# A nanobody interface on Enterobacter single-stranded DNA-binding protein

A phenylalanine on a loop, next to strands carrying both charged and nonpolar side chains, marked the site studied on the single-stranded DNA-binding protein of Enterobacter. The binder was a nanobody (VHH). All structures and outcomes were computed, not measured in an assay.

Target sequence: MSINVICASGNIGKDAEQRWTNNQKCVASFSLPVRQGYGEREKTSWVKCILFGAKAEKLPQYLTKGTKVTVTGEFVMEEWTDQNGGKRSQPVIIVIDIDFGSSGNKQSAQQQPEPDFDSTIPF

Starting nanobody: EVQLVESGGRLVRTGGSLRLSCAASGSVSAILEMGWFRQAPGKEREVVALIYYYSPDTWHADFVKGRFTISRDNAKNTVYLQMNSLKPEDTAVYYCAAELLVSGQQYWGQGTQVTVSS

Computed backbone of the complex, before any changes:
């Protein structure tokens, strides 16, 4: 038996995608930018997160661009050979648990949102 | 890339049993799901059973439930379909298929003929 646990947080780069495998199981995926280091040495590693089952059916509506999430799960490197013979790989987290960033203070005191502002009607 | 090779299809009598094998090679670490499909002459291809690599889950179509069982041997990268209580309507070409983890890309074998005689 070996330990394989990864925990990572980040803001999702684009809306999660949802698909059904051979029409039996729902699978959802999103890309998570995982930062390491700081200052001029900071770098971002993009990791593909995969959800199965009920989470994959229900959560994609909340997994939109910019949403902050924390995931825990198992790490695996997906490797394949593309149709041109090139070797490809990408890091993957098979998600076991996912937690969303705080949403409790979004509108708590009529604070005005930022401009994102496109939505700010009065000024 | 994933290559799939089926074997084990043959002629059997009604009520008989048969075991199909599907050996996977190539980029097998990328496989999320494998399964068996079948196509009888003049009919559309239909899913028979599915098995997952990252979960113990299996799935079987209602028309084979209780008679067919999908299983796998990870050491050999091989998926099996144990077919019991065979009926003439199970006559078909049986195909093995695999679906990749992230992309969802699918790979298919060449098929193996199963014929069930009365």
């Amino acid at each position: 038996m070996s330990i394989n646990v990864i925990c990572a947080s980040g803001n999702i780069g684009k809306d999660a995608e949802q698909r059904w495998t051979n029409n039996q199981k729902c699978v959802a995926s999103f890309s998570l930018p995982v930062r390491q280091g700081y200052g001029e040495r900071e770098k971002t590693s993009w990791v593909k997160c995969i959800l199965f089952g009920a989470k994959a059916e229900k959560l994609p509506q909340y997994l939109t661009k910019g949403t902050k999430v924390t995931v825990t799960g198992e790490f695996v490197m997906e490797e394949w050979t593309d149709q041109n013979g090139g070797k490809r790989s990408q890091p993957v987290i098979i998600v076991i648990d996912i937690d969303f960033g705080s949403s409790g203070n979004k509108q708590s005191a009529q604070q005005q949102p930022e401009p994102d502002f496109d939505s700010t009607i009065p000024f | 890339e994933v290559q799939l090779v089926e074997s084990g299809g043959r002629l059997v009598r009604t009520g008989g049993s048969l075991r199909l094998s599907c050996a996977a090679s190539g980029s097998v670490s990328a496989i999320l799901e494998m399964g068996w499909f079948r196509q009888a002459p003049g009919k559309e291809r239909e899913v028979v059973a599915l098995i997952y690599y990252y979960s113990p889950d299996t799935w079987h179509a209602d028309f084979v439930k209780g008679r067919f069982t999908i299983s796998r041997d990870n050491a050999k990268n091989t998926v099996y379909l144990q077919m019991n209580s065979l009926k003439p309507e199970d006559t078909a070409v049986y195909y093995c298929a695999a679906e990749l983890l992230v992309s969802g890309q699918q790979y298919w074998g060449q098929g193996t003929q199963v014929t069930v005689s009365s």

Numbering is sequential along each chain and follows no antibody scheme. Every edit was made in the binder, and each design was compared with its parent, the best design up to that point.

In the starting model, binder Leu32 (CDR1) and Tyr54 (CDR2) lay against target Phe52, while the CDR3 backbone hydrogen-bonded to target Arg19 and Glu78. Salt bridges joined binder Asp57 to target Lys25 and binder Glu99 to target Arg19.

## The surface around target Phe52 and Arg19

Ser29His+Leu100Asp ranked lower than the starting design. In CDR1, Ser29 had only grazed target Met77 and Glu79, and in CDR3, Leu100 had made a backbone hydrogen bond to target Arg19. The variant could not be placed reliably, so it was unclear whether the bulkier histidine or the new negative charge was responsible.

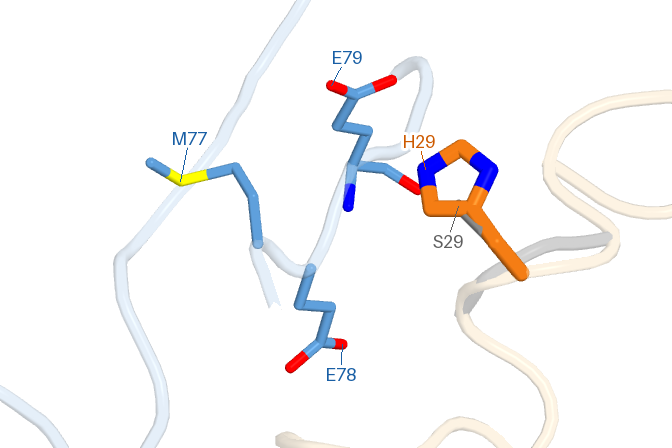
Ser29His near target Met77, Glu78 and Glu79, with the variant laid onto the parent's pose, the old side chain gray, the new one orange and target residues blue. These views use one predicted model apiece and draw its polar contacts as dashes; the text follows the consensus of the predictions, so the two can differ.

With Leu32Ile+Tyr54Gly, predicted binding was weaker. Both original residues had rested on target Phe52, and Tyr54 also reached target Ile94. No dependable pose emerged. Glycine removes the ring and isoleucine branches closer to the backbone, so poorer coverage of this nonpolar patch was a plausible cause.

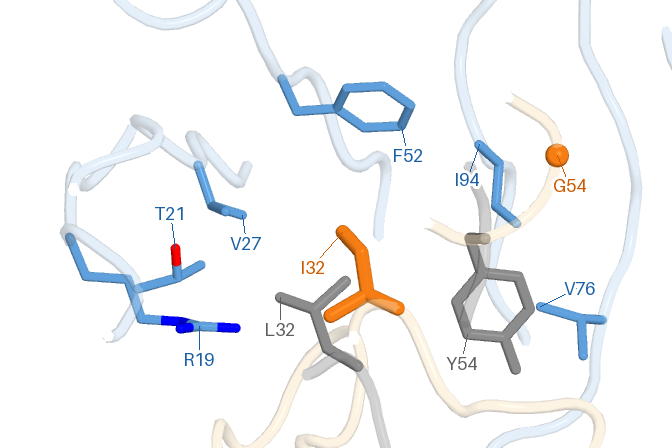
Leu32Ile+Tyr54Gly with target residues including Val27, Phe52 and Ile94.

Leu32Phe+Tyr52Phe was disfavored by the calculation. It enlarged the side chain facing target Phe52 and removed the hydroxyl from a CDR2 residue lying against target Lys25. Crowding or lost hydrogen-bonding capacity may have mattered, but the new arrangement was too uncertain to tell.

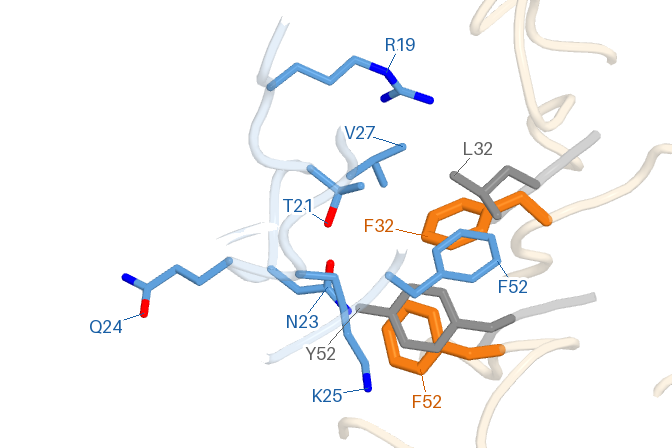
Leu32Phe+Tyr52Phe with target residues including Thr21, Lys25 and Phe52.

Leu101His+Val102Arg gave a poorer predicted binder. In the parent's CDR3, Leu101 contacted target Glu78, Val92 and Ile94, and Val102 contacted target Lys48 and Glu78, with both making backbone hydrogen bonds. The variant had no well-defined binding mode. Polar replacements may have suited this packing badly, even with a glutamate near the new arginine.

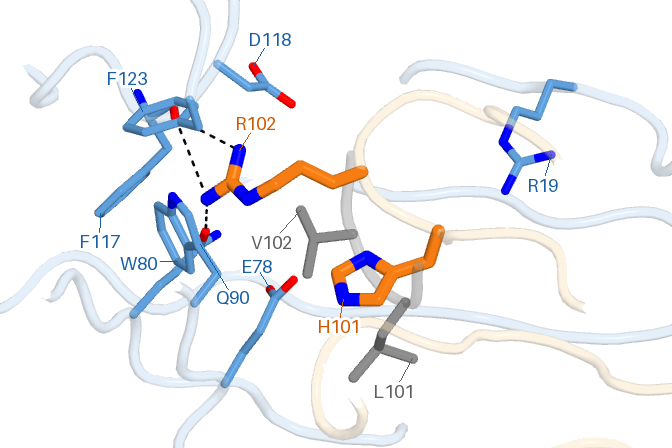
Leu101His+Val102Arg with target residues including Arg19, Glu78, Trp80 and Gln90.

Ala30Val+Tyr52His left the ranking about unchanged and was not kept. The larger Val30 in CDR1 retained alanine's contact with target Glu78 and added target Val76, while His52 lay against target Lys25 as tyrosine had. Binder Glu99 lost its contact with target Thr21, and binder Gln106 its hydrogen bond to target Asn22, perhaps offsetting the extra packing.

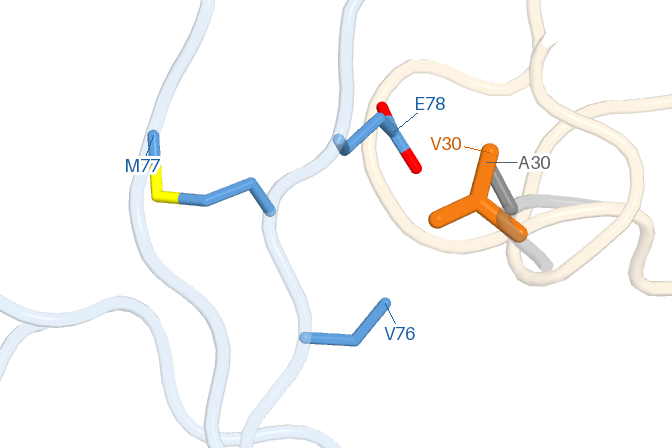
Ala30Val beside target Val76, Met77 and Glu78, with the parent laid onto the new pose.

For Leu32Tyr+Leu50Ile, the modelled interface deteriorated. Leu32 had sat against target Phe52, whereas Leu50 in CDR2 had scarcely reached target Asn22. As with isoleucine and phenylalanine at binder position 32, no reliable pose remained. This suggested a preference for leucine's shape, although each replacement had come with a second edit.

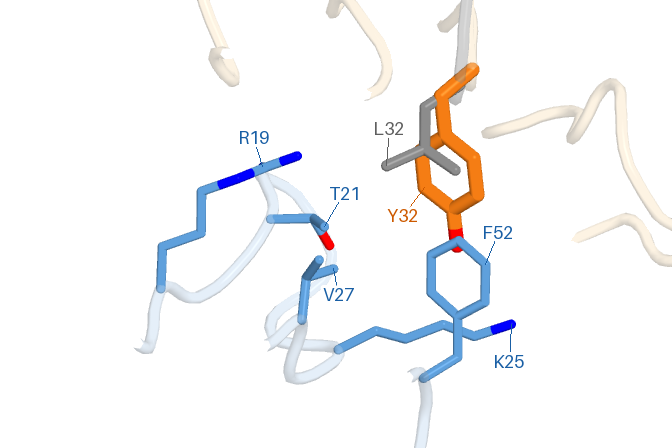
Leu32Tyr with target residues including Lys25, Val27 and Phe52.

## CDR1 and CDR2 facing target Val76, Thr21 and Phe52

Ser29Ala+Pro56Gln ranked higher and became the parent. The faint contact at binder position 29 moved from target Met77 and Glu79 to target Val76, a reasonable neighbor for a methyl group. Neither proline nor glutamine at position 56 in CDR2 touched the target consistently, so these contacts did not explain the gain.

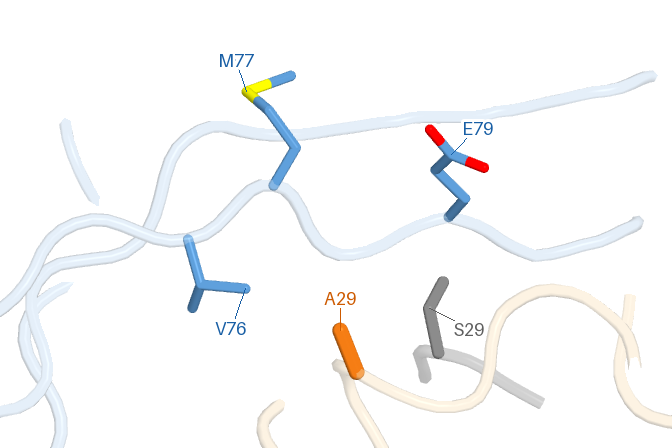
Ser29Ala with target Val76, Met77 and Glu79.

With Tyr52Met+Ser55Thr, predicted binding was far stronger, and both CDR2 edits were carried forward. In the parent, Tyr52 had hydrogen-bonded to target Thr21 and Asn23 and rested against both and target Lys25. Met52 instead contacted target Thr21 and Phe52. Thr55 also met target Phe52, where serine had only brushed target Lys25.

A flexible thioether and an added methyl group plausibly enclosed the aromatic ring better, though neither edit was tested alone. Elsewhere, binder Glu1 gained a backbone-to-backbone hydrogen bond with target Glu79, and binder Ala29 settled against target Val76. The gain came despite losing binder Glu33's hydrogen bonds to target Thr21 and Asn22 and binder Asp57's salt bridge with target Lys25.

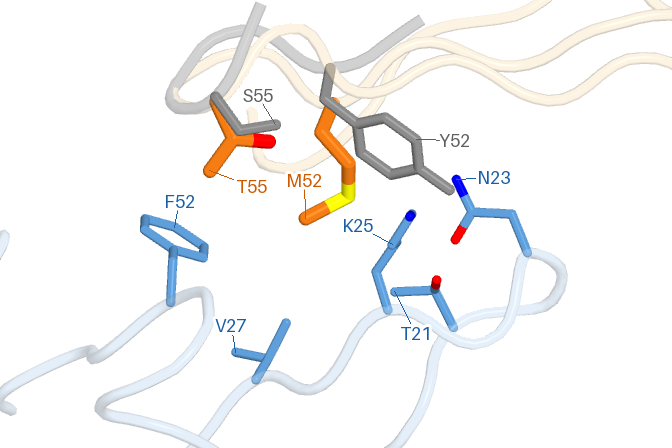
Tyr52Met+Ser55Thr with target Thr21, Asn23, Lys25, Val27 and Phe52.

Leu32Phe+Leu101Asn was strongly disfavored by the calculation. Leu32 had contacted target Phe52, and Leu101 had lain on target Ile94 while making backbone hydrogen bonds to target Arg19 and Glu78. The variant's placement was uncertain, but a rigid ring at one position and a polar amide at the other may have disturbed two nonpolar contacts at once.

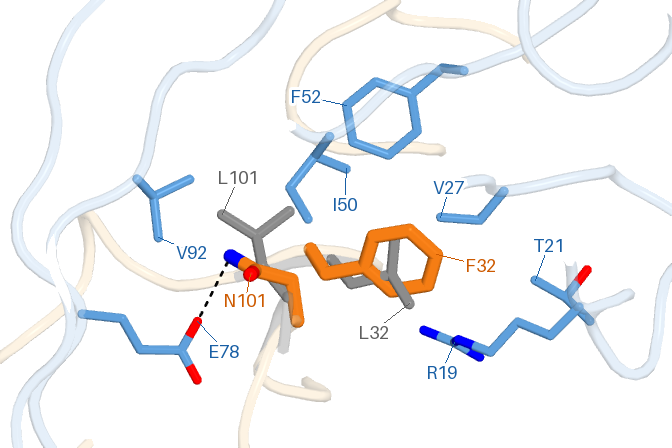
Leu32Phe+Leu101Asn with target residues including Arg19, Phe52, Glu78 and Val92.

Glu33Ala+Thr55Ser was a poorer predicted binder. Position 33 in CDR1 touched the target only marginally before and after. Serine at position 55 lost threonine's contact with target Phe52, and binder Met52 left that ring too. Binder Glu1's bond to target Glu79 and binder Ala29's contact with target Val76 also disappeared.

New contacts, including binder Asp57's restored salt bridge, did not compensate. The pattern was consistent with a useful role for threonine's methyl group, although an effect of Glu33Ala could not be excluded.

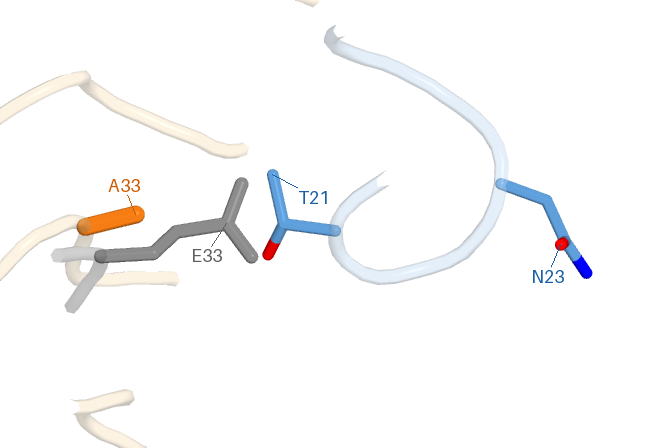
Glu33Ala with target Thr21 and Asn23.

## CDR3 along the target's Glu78 strand

Ser103Ala+Tyr107Phe, both in CDR3, ranked far lower. Ala103 kept the backbone hydrogen bond to target Glu78 and the contact with target Trp80, but lacked serine's side-chain bond to that glutamate. Tyr107 had skimmed target Glu79 and Trp80, whereas Phe107 made no persistent contact. Backbone bonds from binder Glu1 to target Glu79 and from binder Leu101 to target Glu78 were also lost, suggesting that the serine hydroxyl may have helped align the binder on this strand.

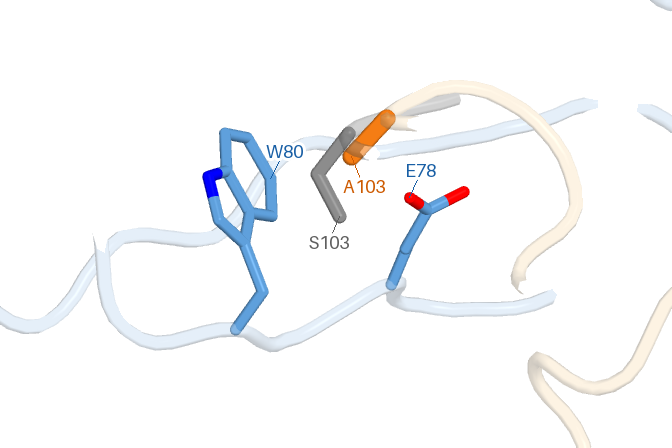
Ser103Ala with target Glu78 and Trp80.

With Tyr53Arg+Gly104Leu, the modelled interface improved, and this design became the parent. Gly104 in CDR3 had hardly reached target Glu78, but leucine lay against target Arg19, whose long side chain offers nonpolar surface. Position 53 in CDR2 had no stable contact as either residue.

Binder Asp57 regained its salt bridge with target Lys25, while binder Met52 left target Thr21 and binder Leu101 lost its backbone bond to target Arg19. The leucine offered the more direct explanation, but an indirect contribution from Arg53 remained possible.

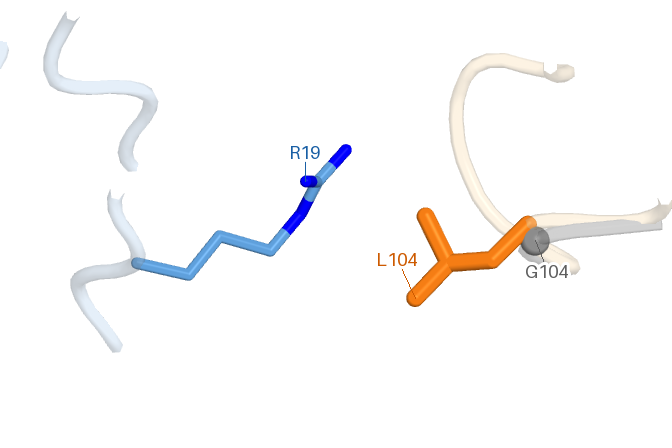
Gly104Leu with target Arg19.

Ala30Lys+Val102Asn made predicted binding much weaker. Ala30 had sat against target Glu78, and Val102 had contacted target Lys48 and Gln90 while its backbone bonded to that same glutamate. No trustworthy pose was obtained. Lysine may have been too long for alanine's place, or asparagine too polar for valine's.

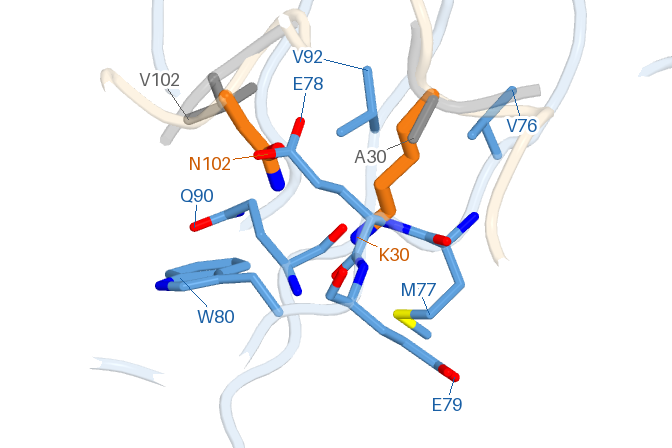
Ala30Lys+Val102Asn near target residues including Glu78, Trp80 and Gln90, with the variant laid onto the parent's pose.

Ala30Ile+Leu100Lys was a far poorer predicted binder. Both positions stayed in contact with target Glu78, and Lys100 added a hydrogen bond to the backbone of target Glu79. However, binder Glu1 lost hydrogen bonds to the backbone of target Glu79 and Thr81, and binder Leu101 lost its backbone bond to target Glu78. The new side chains may have pushed the binder out of alignment with the strand.

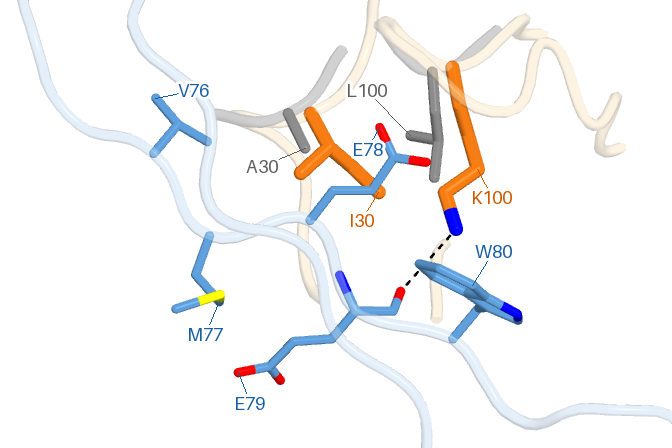
Ala30Ile+Leu100Lys with target Val76 through Trp80.

## Contacts at target Ile94 and Glu78

Tyr54Asn+Ser103Ala ranked far below the parent. The shorter Asn54 still touched target Phe52 but no longer reached target Ile94, and Ala103 again lacked the side-chain hydrogen bond to target Glu78. Binder Thr55 also left target Phe52, among other losses, and gains such as binder Leu101's backbone bond to target Arg19 did not make up for them. Either edit could have contributed.

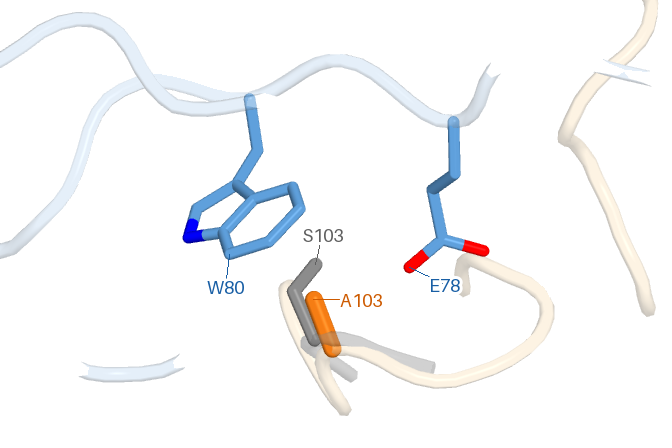
Ser103Ala with target Glu78 and Trp80.

For Tyr54Arg+Leu100Lys, predicted binding was weaker. Arg54 kept the contact with target Ile94 and formed a salt bridge with target Glu74, but gave up target Phe52. Lys100 stayed against target Glu78 and again bonded to the backbone of target Glu79, while binder Glu1 lost its own bond there. Binder Ala29 and Met52 parted from target Val76 and Lys25, respectively. The new polar contacts apparently counted for less than those lost.

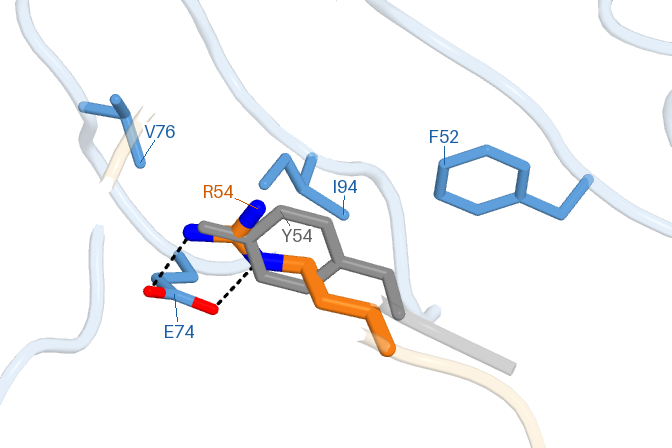
Tyr54Arg with target Phe52, Glu74, Val76 and Ile94.

## The whole interface

The best design overall carried Ser29Ala+Tyr52Met+Tyr53Arg+Ser55Thr+Pro56Gln+Gly104Leu. It ranked far higher than the start, and its interface was predicted with confidence.

Final nanobody: EVQLVESGGRLVRTGGSLRLSCAASGSVAAILEMGWFRQAPGKEREVVALIMRYTQDTWHADFVKGRFTISRDNAKNTVYLQMNSLKPEDTAVYYCAAELLVSLQQYWGQGTQVTVSS

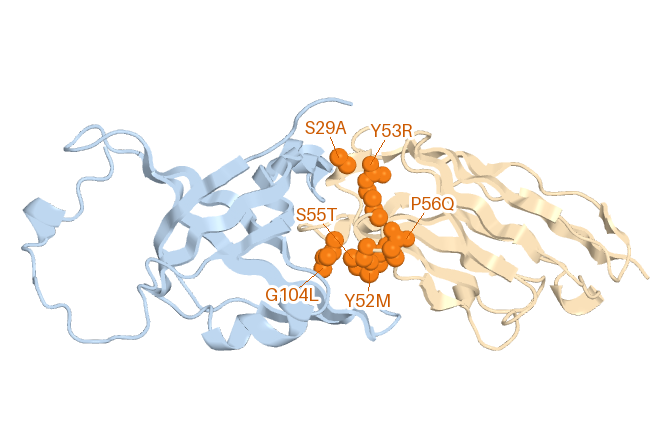
The final complex, with the target pale blue, the binder pale orange and side chains that differ from the start shown as orange spheres.

Around target Phe52, the predictions favored a largely nonpolar cluster of binder Leu32, Met52, Tyr54 and Thr55, with the tyrosine ring extending to target Ile94. Every design that replaced Leu32 or Tyr54 ranked lower.

Along the target strand from Val76 to Thr81, they favored small residues at binder positions 29 and 30, aliphatic side chains at 100 to 102, a serine hydroxyl at 103, and backbone hydrogen bonds from CDR3 and framework Glu1. Binder Leu104 added packing against target Arg19.

The predictions argued against polar or charged replacements at binder positions 100 to 102, against removing the Ser103 hydroxyl, and against anything larger than valine at position 30. Because edits came in pairs, each of these preferences remained an inference. Overall, the calculation favored covering target Phe52 and preserving the hydrogen bonds along the strand over gaining a salt bridge at their expense.